The target is ribosome maturation factor RimP from a Flavobacteriaceae bacterium.

Target sequence: MLRNIIEIELANCLKNREDLFLIDLDIALDNSIKIIIDGDRGVSVDDCMYVSRSIKHSIDRDEYDFSLEVSSSGALTPLSSIRQYMKNIGRILFVRTTNDINYEAKLIDADSNQISLFWKQREKKPIGKGKITVEKKIDLLYKDIIEAKVKIKH

Starting binder sequence: MGKKPSPFPAGKLRLKEKNVTIDVKITKYEIVVDDDDDDDYEYGYEITLTITNSDDDDDDLFDLPKKIFN

This is the structural model for those sequences.
């Protein structure tokens, strides 16, 4: 009941803002509502306020005792939407795959099926002493990605 | 008491509206663009609004004008 009300109103308010999209909707047993949104050009405080007011006004306080939290998706939060990968093209990601390989690499492309990562690696010369810099690229299907995060300083 | 949040500073702000308390938390991040250059960053932000319904018996103590919000 409460979840359906919120889902309908989220669809309505985000329809008016096509650049914003839902990342996660969580409704706990105590009616604590947590909404995470993201945006193609980022999320402002006014965007979070708009969503918060739309949801609050759609719920009858006499019928439901609830709490509401609306957040933008933070840089420490793993990427979970294709649109999030697309907006992060050009940035360094930490990516862990289903076969437990970790990449620290530049996101150079993202489409509906996969991402492309690029990095440079120091490798031993096949002949002689010392190392050379080798350029690496890999394409990863979204189904093969367990977790991807944007690299931040600190 | 309550203020319209400044665009994109890091920090916390508590706003009071009729019947609700709005807590705004803004966290600022430096996103690495080029791993070889310490000066090559972009700024990213996390914004969290927590809306708490006030007990109606106590909301008369702090009544803020609506013009504080855009």
């Amino acid at each position: 009941m409460l979840r359906n009300i919120i889902e309908i109103e989220l669809a309505n308010c985000l329809k008016n803002r096509e650049d914003l999209f839902l990342i996660d909707l969580d409704i706990a047993l105590d009616n604590s509502i947590k909404i995470i949104i993201d945006g193609d050009r980022g999320v402002s405080v006014d965007d979070c306020m708009y969503v918060s007011r739309s949801i609050k006004h759609s719920i009858d306080r006499d019928e439901y005792d609830f709490s509401l939290e609306v957040s933008s998706s933070g840089a420490l939060t793993p990427l979970s939407s294709i649109r999030q990968y697309m907006k992060n093209i050009g940035r360094i990601l930490f990516v862990r795959t289903t076969n437990d390989i970790n990449y620290e690499a530049k996101l150079i492309d993202a489409d509906s099926n996969q991402i492309s990562l690029f990095w440079k690696q120091r490798e031993k010369k096949p002949i002689g002493k010392g190392k050379i810099t080798v350029e690496k690229k890999i394409d990863l299907l979204y189904k093969d990605i367990i977790e991807a995060k944007v690299k931040i300083k600190h | 008491m309550g203020k319209k949040p400044s665009p994109f500073p890091a920090g916390k702000l508590r706003l009071k509206e009729k019947n609700v308390t709005i807590d705004v938390k803004i966290t600022k991040y430096e996103i690495v663009v080029d791993d070889d250059d310490d000066d090559d960053y972009e700024y990213g932000y996390e914004i969290t609004l927590t809306i708490t319904n006030s007990d109606d018996d106590d909301d008369d103590l702090f009544d803020l004008p609506k013009k504080i919000f855009n």

All structures here are predicted, and every binding outcome is computed from their interfaces rather than measured.

The first mutant carries D38E, in a binder loop where Asp38 only grazes the target's Lys153. Predicted affinity rises. Glu38 makes a backbone hydrogen bond to that lysine, so the longer acid may let the loop settle more favorably while keeping its charge. This mutant becomes the template, the design on which further mutations are made and judged.

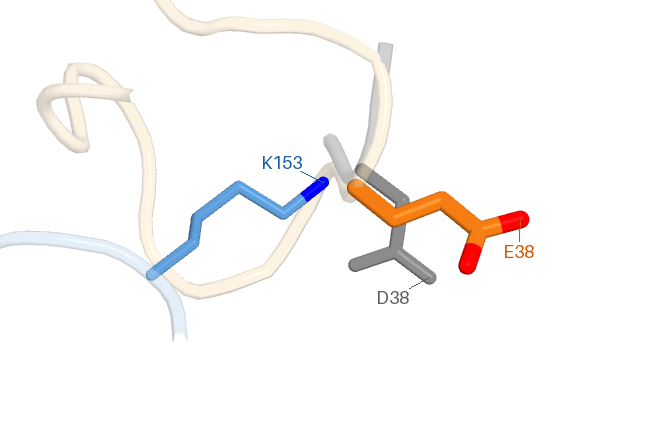
D38E beside the target's Lys153, with the old side chain gray, the new one orange and target residues blue. Dashes in these pictures mark polar contacts in a single prediction; the discussion ignores those that don't recur across predictions.

Next, I31V is paired with F62Y. Ile31, in the binder's second strand, rests against the target's Arg91 and Val150, while Phe62, in its helix, has no stable partner. Predicted binding is reduced, and both mutations are dropped. No reliable binding pose emerges, leaving the cause unclear.

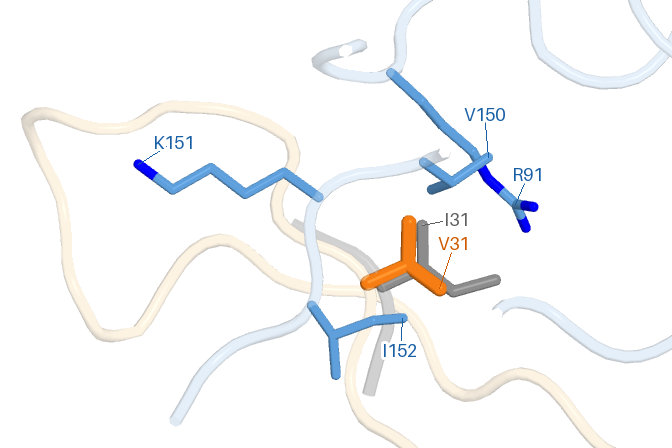
I31V among the target's Arg91, Val150, Lys151 and Ile152.

F62Y now comes with V24S, at a second-strand valine that touches the target's Val45. Predicted affinity falls, and the template stays. The binder's placement is uncertain. A polar serine could weaken the valine-to-valine contact, but its effect cannot be separated from that of F62Y.

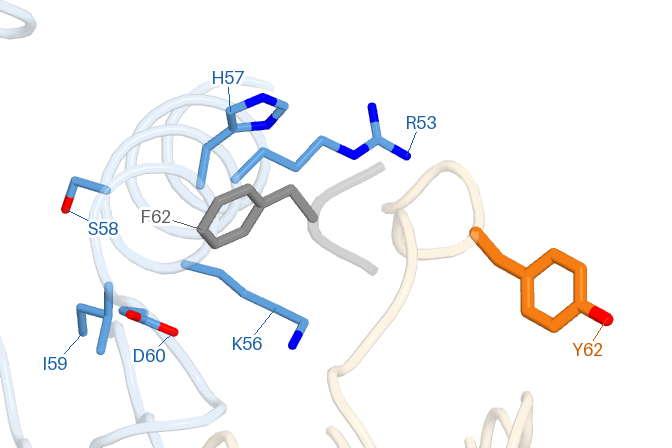
F62Y laid onto the template's pose, near the target's Arg53, Lys56 and His57.

E42L replaces a third-strand glutamate that forms a salt bridge with the target's Arg91, and L61V alters a helix residue with no lasting contact. The pair reduces predicted binding and is discarded. There is no dependable pose to inspect, though leucine's inability to pair with a positive charge is one plausible cost.

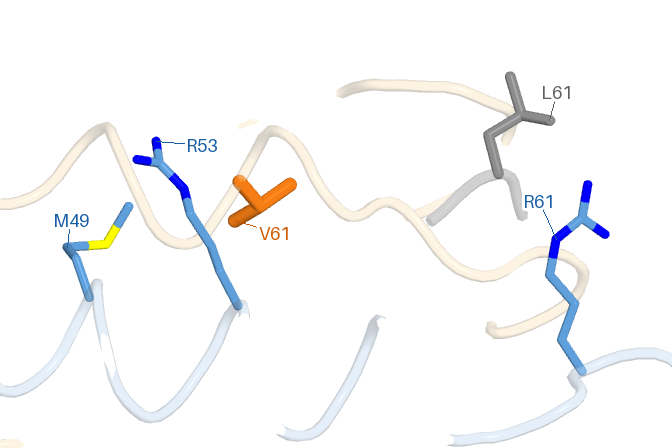
L61V overlaid on the template's pose, with the target's Met49, Arg53 and Arg61.

The next mutant combines E17F and I51L. The binder's Glu17, in the first strand, has no steady contact in this template. Its Ile51, in the third, touches the target's Ser52 and Leu68 and pairs with the Leu68 backbone. Predicted binding is improved, and both mutations enter the template. Leu51 keeps the backbone bond and the Ser52 contact, while Phe17 finds no partner. Elsewhere, binder Asp59 gains a salt bridge to target Lys56, and binder Glu30 loses one to Lys153. These contacts do not clearly explain the gain.

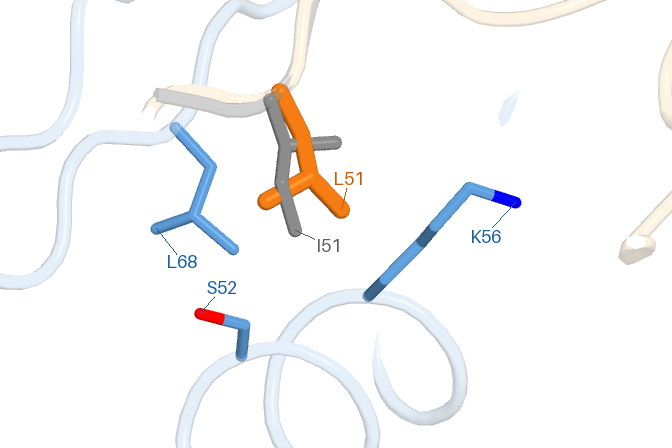
I51L with the target's Ser52, Lys56 and Leu68.

I31V and V32I change neighbors in the second strand. Ile31 leans on the target's Arg91, and Val32 lies along target residues Lys151 to Lys153, pairing with the Lys151 backbone. Predicted binding is essentially unchanged, so neither is kept. Val31 touches Arg91 and Val150, and Ile32 adds a backbone bond to the target's Ile92, but binder Glu38 loses its bond to Lys153. Both swaps preserve branched, strand-favoring side chains, which may be why little changes.

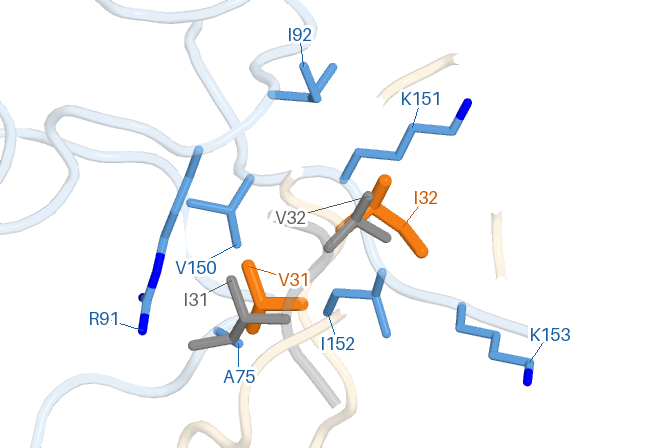
V32I and I31V near the target's Arg91, Ile92 and Val150 to Lys153.

D35I is tested with F62Y. Asp35, in a binder loop, touches the target's Ile92 and forms a salt bridge with Lys151, but sits near the like-charged Glu104. The binder's Phe62 now rests on target Met49 and Arg53. Predicted affinity rises, and the template takes both mutations. Ile35 packs against Ile92 and Glu104, binder Val32 gains a backbone bond to Ile92, and Tyr62 has no stable contact. Replacing charge repulsion with nonpolar packing is a plausible benefit, although neither mutation is tested alone.

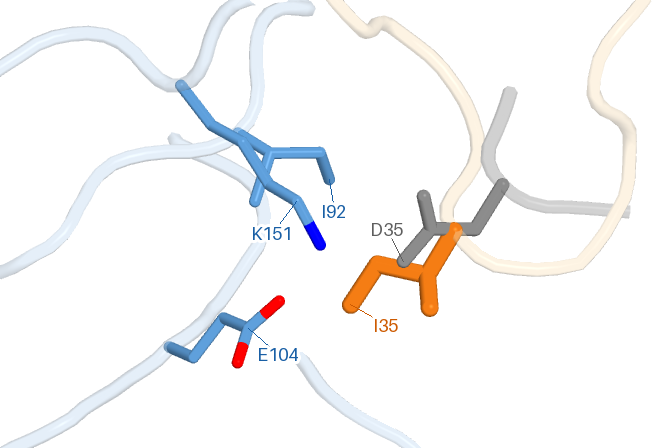
D35I beside the target's Ile92, Glu104 and Lys151.

G44D changes a third-strand glycine with no regular partner, and F69Y a helix residue that brushes the target's Val45. Predicted affinity holds about level, and the template stands. Asp44 forms a salt bridge with target Arg91 and Tyr69 settles against Val45, but the binder's Ile26, Val32 and Asn53 lose packing contacts. The gains and losses may cancel.

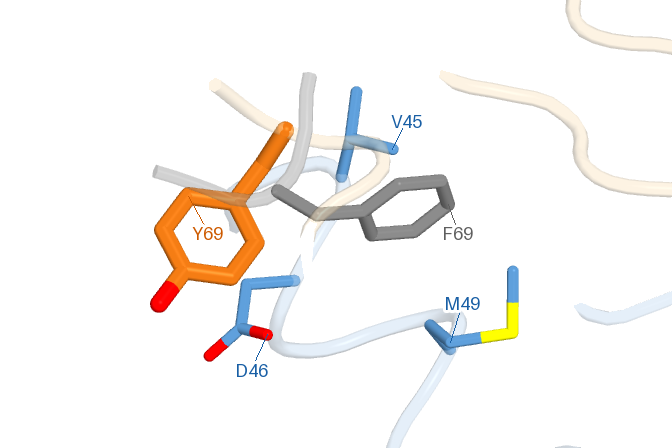
F69Y with the target's Val45, Asp46 and Met49.

Y29W and I31V both alter the second strand, where Tyr29 lies against the target's Ala75, Leu76 and Ile152, and Ile31 against Arg91 and Val150. Predicted affinity falls sharply, and neither is retained. The binder cannot be placed with confidence. Tryptophan's bulk may be awkward in this template, but the pair alone cannot establish that.

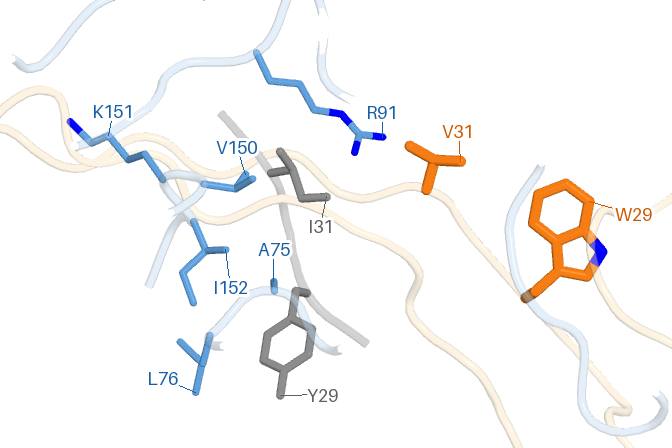
I31V and Y29W laid onto the template's pose, near the target's Ala75, Leu76, Arg91, Val150 and Ile152.

E42H is a single mutation at the binder glutamate that pairs with the target's Arg91. Predicted binding is greatly reduced, so Glu42 stays. His42 scarcely reaches the arginine, and the binder's Ile26 and Asn53 lose their packing as well. Histidine is mostly uncharged, like the leucine tried earlier, which suggests that this position needs a negative charge.

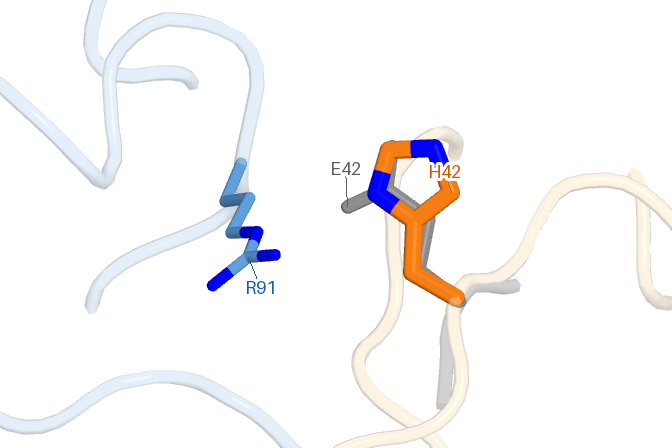
E42H next to the target's Arg91.

In the third strand, E46I replaces a residue lying on the target's Gly74, and T50G one that lightly touches Leu68 and Glu69. A large fall in predicted affinity rules the mutant out. No trustworthy pose results. Glycine may loosen a strand that pairs with the target's backbone, though Ile46 could also contribute.

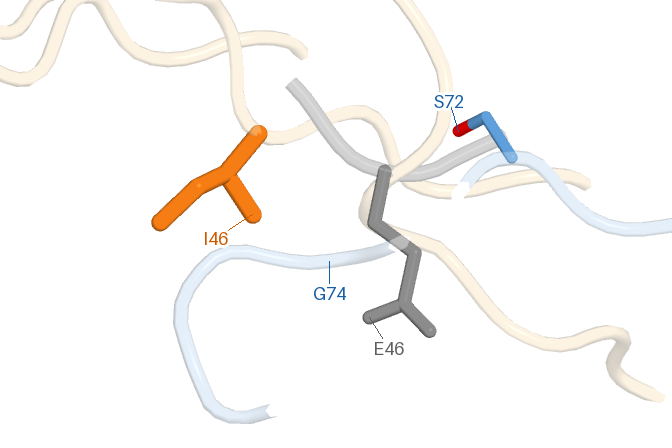
E46I superimposed on the template's pose, by the target's Ser72 and Gly74.

E30G removes the side chain of a second-strand residue that packs against the target's Lys153 and pairs with its backbone. Predicted binding is strongly reduced, and the template keeps Glu30. The mutant's pose is unresolved. Glycine can still make backbone hydrogen bonds, so the likelier costs are a more flexible strand and the loss of an acidic side chain beside the lysine.

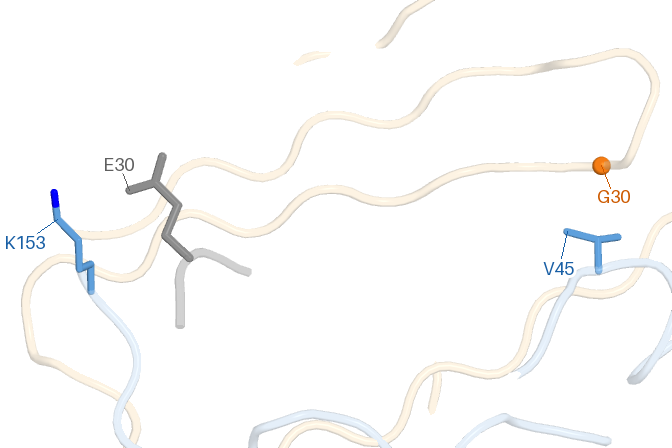
E30G laid onto the template's pose, with the target's Val45 and Lys153.

Y29W is now made alone, at the tyrosine that meets the target's Ala75, Leu76 and Ile152. Predicted affinity falls steeply, and the mutation is set aside. With no credible pose, a poor fit of the larger ring in this template is only an inference. Still, Y29W could by itself account for the loss seen when it accompanied I31V.

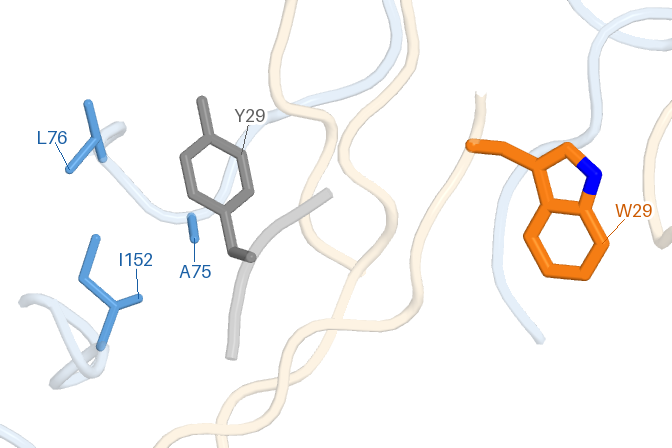
Y29W overlaid on the template's pose, against the target's Ala75, Leu76 and Ile152.

I47V and L49G shorten two third-strand side chains. Ile47 contacts the target's Ser44, Val45 and Cys48, Leu49 contacts Cys48 and Met49, and their backbones pair with target Ser72 and Val70, respectively. Predicted binding is much reduced, and both are rejected. The modelled arrangement is unreliable, but the pair probably strips nonpolar packing from the target's helix while destabilizing the binder's strand.

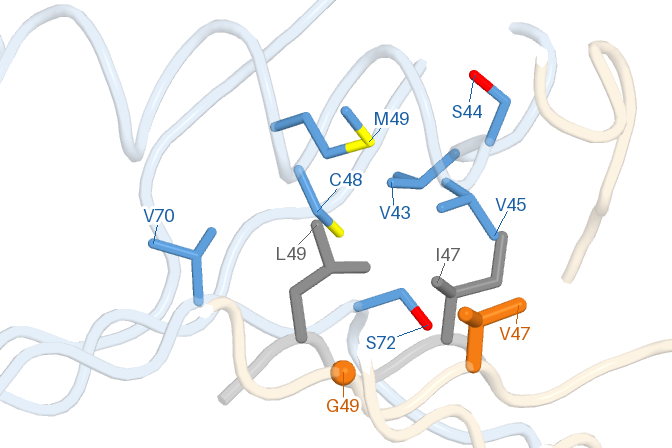
I47V and L49G with the target's Ser44, Val45, Cys48, Met49, Val70 and Ser72.

I31V is next combined with P65L. The binder's Ile31 sits against target Arg91 and Val150, while Pro65, in the binder's helix, has no consistent contact. Predicted affinity rises substantially, and both mutations join the template. Val31 touches Arg91 and Ile152, and Leu65 reaches the target's Met49. Binder Lys3 and Ser54 gain contacts with target Arg41 and Phe66, respectively, and binder Leu51 shifts from Ser52 to Lys56. Proline lacks the backbone hydrogen that a helix uses, so leucine may steady the helix as well as add nonpolar surface. I31V brought no gain in its earlier pairings, which points toward P65L without isolating it.

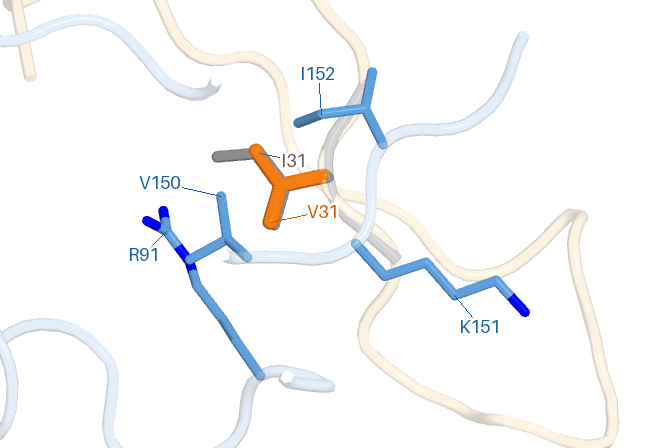
I31V surrounded by the target's Arg91, Val150, Lys151 and Ile152.

F17K, at a first-strand position with no stable partner, is joined by E30G, at the glutamate paired with the target's Lys153. Predicted binding is heavily reduced, and neither carries forward. No convincing pose is found. The earlier result for E30G makes the glycine the main suspect.

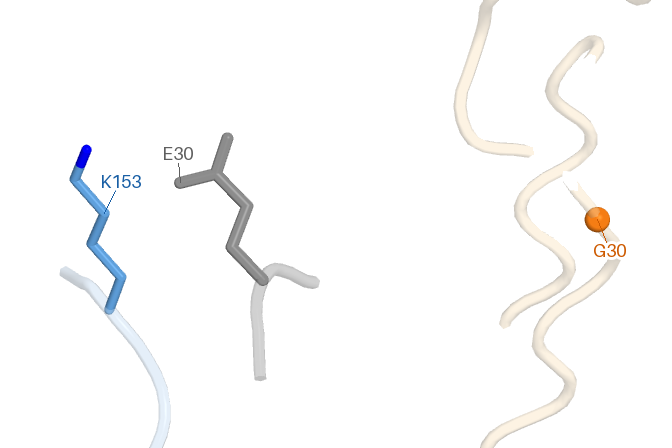
E30G from the double mutant, laid onto the template's pose beside the target's Lys153.

E30G is then made alone on this template, where Glu30 still holds the target's Lys153 through packing and backbone pairing. Again predicted affinity falls a long way, and Glu30 is retained. The pose remains uncertain, but the loss does not require F17K, and the strand seems to need more support here than glycine gives.

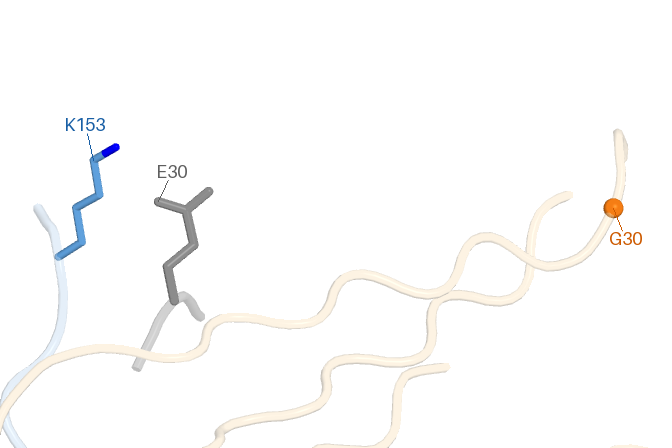
E30G alone, superimposed on the template's pose beside the target's Lys153.

Y29K puts a flexible, charged side chain where the binder's tyrosine now touches the target's Ala75 and Ile152. Predicted binding is about the same, and Tyr29 stays. Lys29 keeps both contacts, presumably through the nonpolar stem of its side chain, so an aromatic ring appears dispensable in this template.

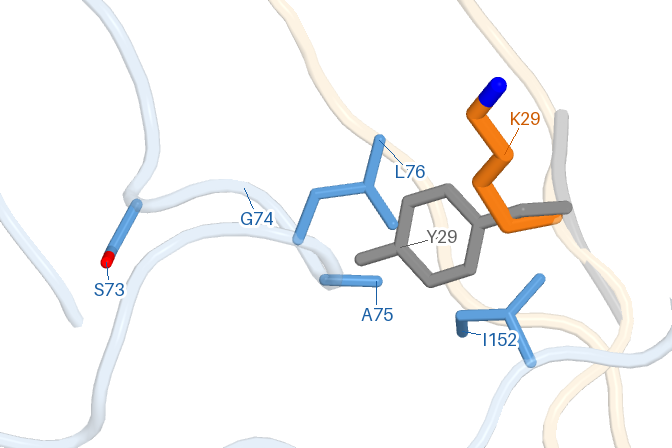
Y29K near the target's Gly74, Ala75, Leu76 and Ile152.

Y29W is coupled with N53G. The binder's Tyr29 rests on target Ala75 and Ile152, and its loop residue Asn53 skims target Arg61 and Phe66. Predicted affinity hardly moves, leaving the template in place. Trp29 contacts Ala75, Leu76 and Ile152, while Gly53 has no steady partner. Binder Asp58 and Asp59 gain contacts as Lys3 and Ser54 lose some. Tryptophan can therefore fit, perhaps because I31V and P65L have altered how the binder sits, or because N53G compensates.

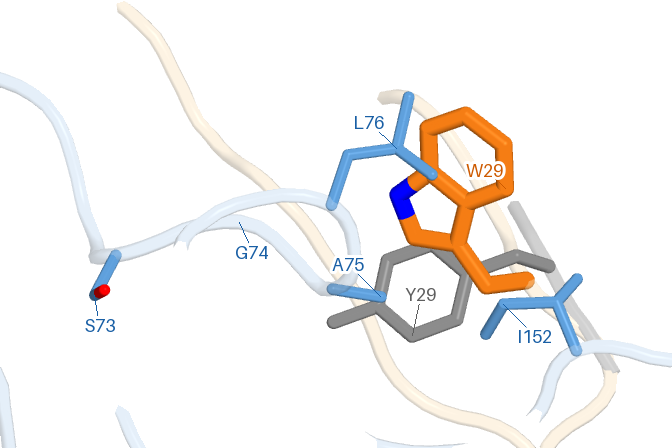
Y29W with the target's Gly74, Ala75, Leu76 and Ile152.

The best design overall carries E17F, I31V, D35I, D38E, I51L, F62Y and P65L. Its predicted binding is greatly improved over the start, and its interface is modelled with confidence.

Final binder sequence: MGKKPSPFPAGKLRLKFKNVTIDVKITKYEVVVDIDDEDDYEYGYEITLTLTNSDDDDDDLYDLLKKIFN

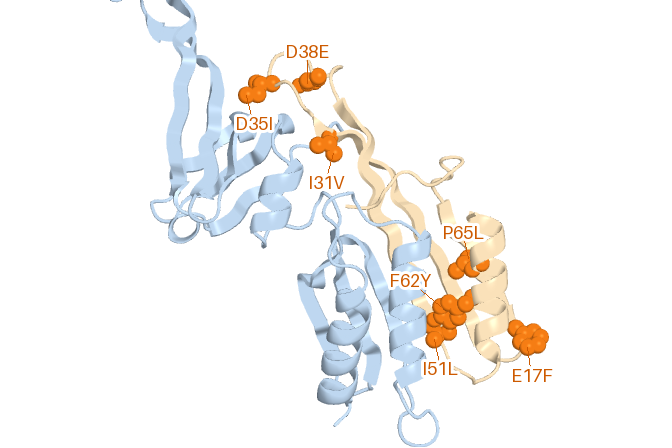
The final complex, with the target pale blue, the binder pale orange and side chains that differ from the start as orange spheres.

The predictions favor a binder that pairs backbones with RimP along two stretches. Binder Ile47, Leu49 and Leu51 bond to target Ser72, Val70 and Leu68, while their sizeable nonpolar side chains cover the target's helix. Binder Glu30 and Val32 bond to target Lys153, Lys151 and Ile92. Around these, the favored binder residues are an acid at 42 for target Arg91, glutamate at 38 and probably a nonpolar residue at 35, near target Ile92 and Glu104. Position 29 accepts tyrosine or lysine against target Ala75 and Ile152.

In the final model, the binder's helix offers Tyr62, Leu65 and Phe69 to the nonpolar patch at target Met49 and Val45. Its Asp58, Asp59 and Asp63 complement the target's positive Arg53 and Lys56, although no mutant tests those acids.

The predictions argue against introducing glycine into the pairing strands, especially at binder position 30, neutralizing position 42, or shrinking 47 and 49 together. Tryptophan at 29 is risky, since its predicted effect depends on the rest of the binder.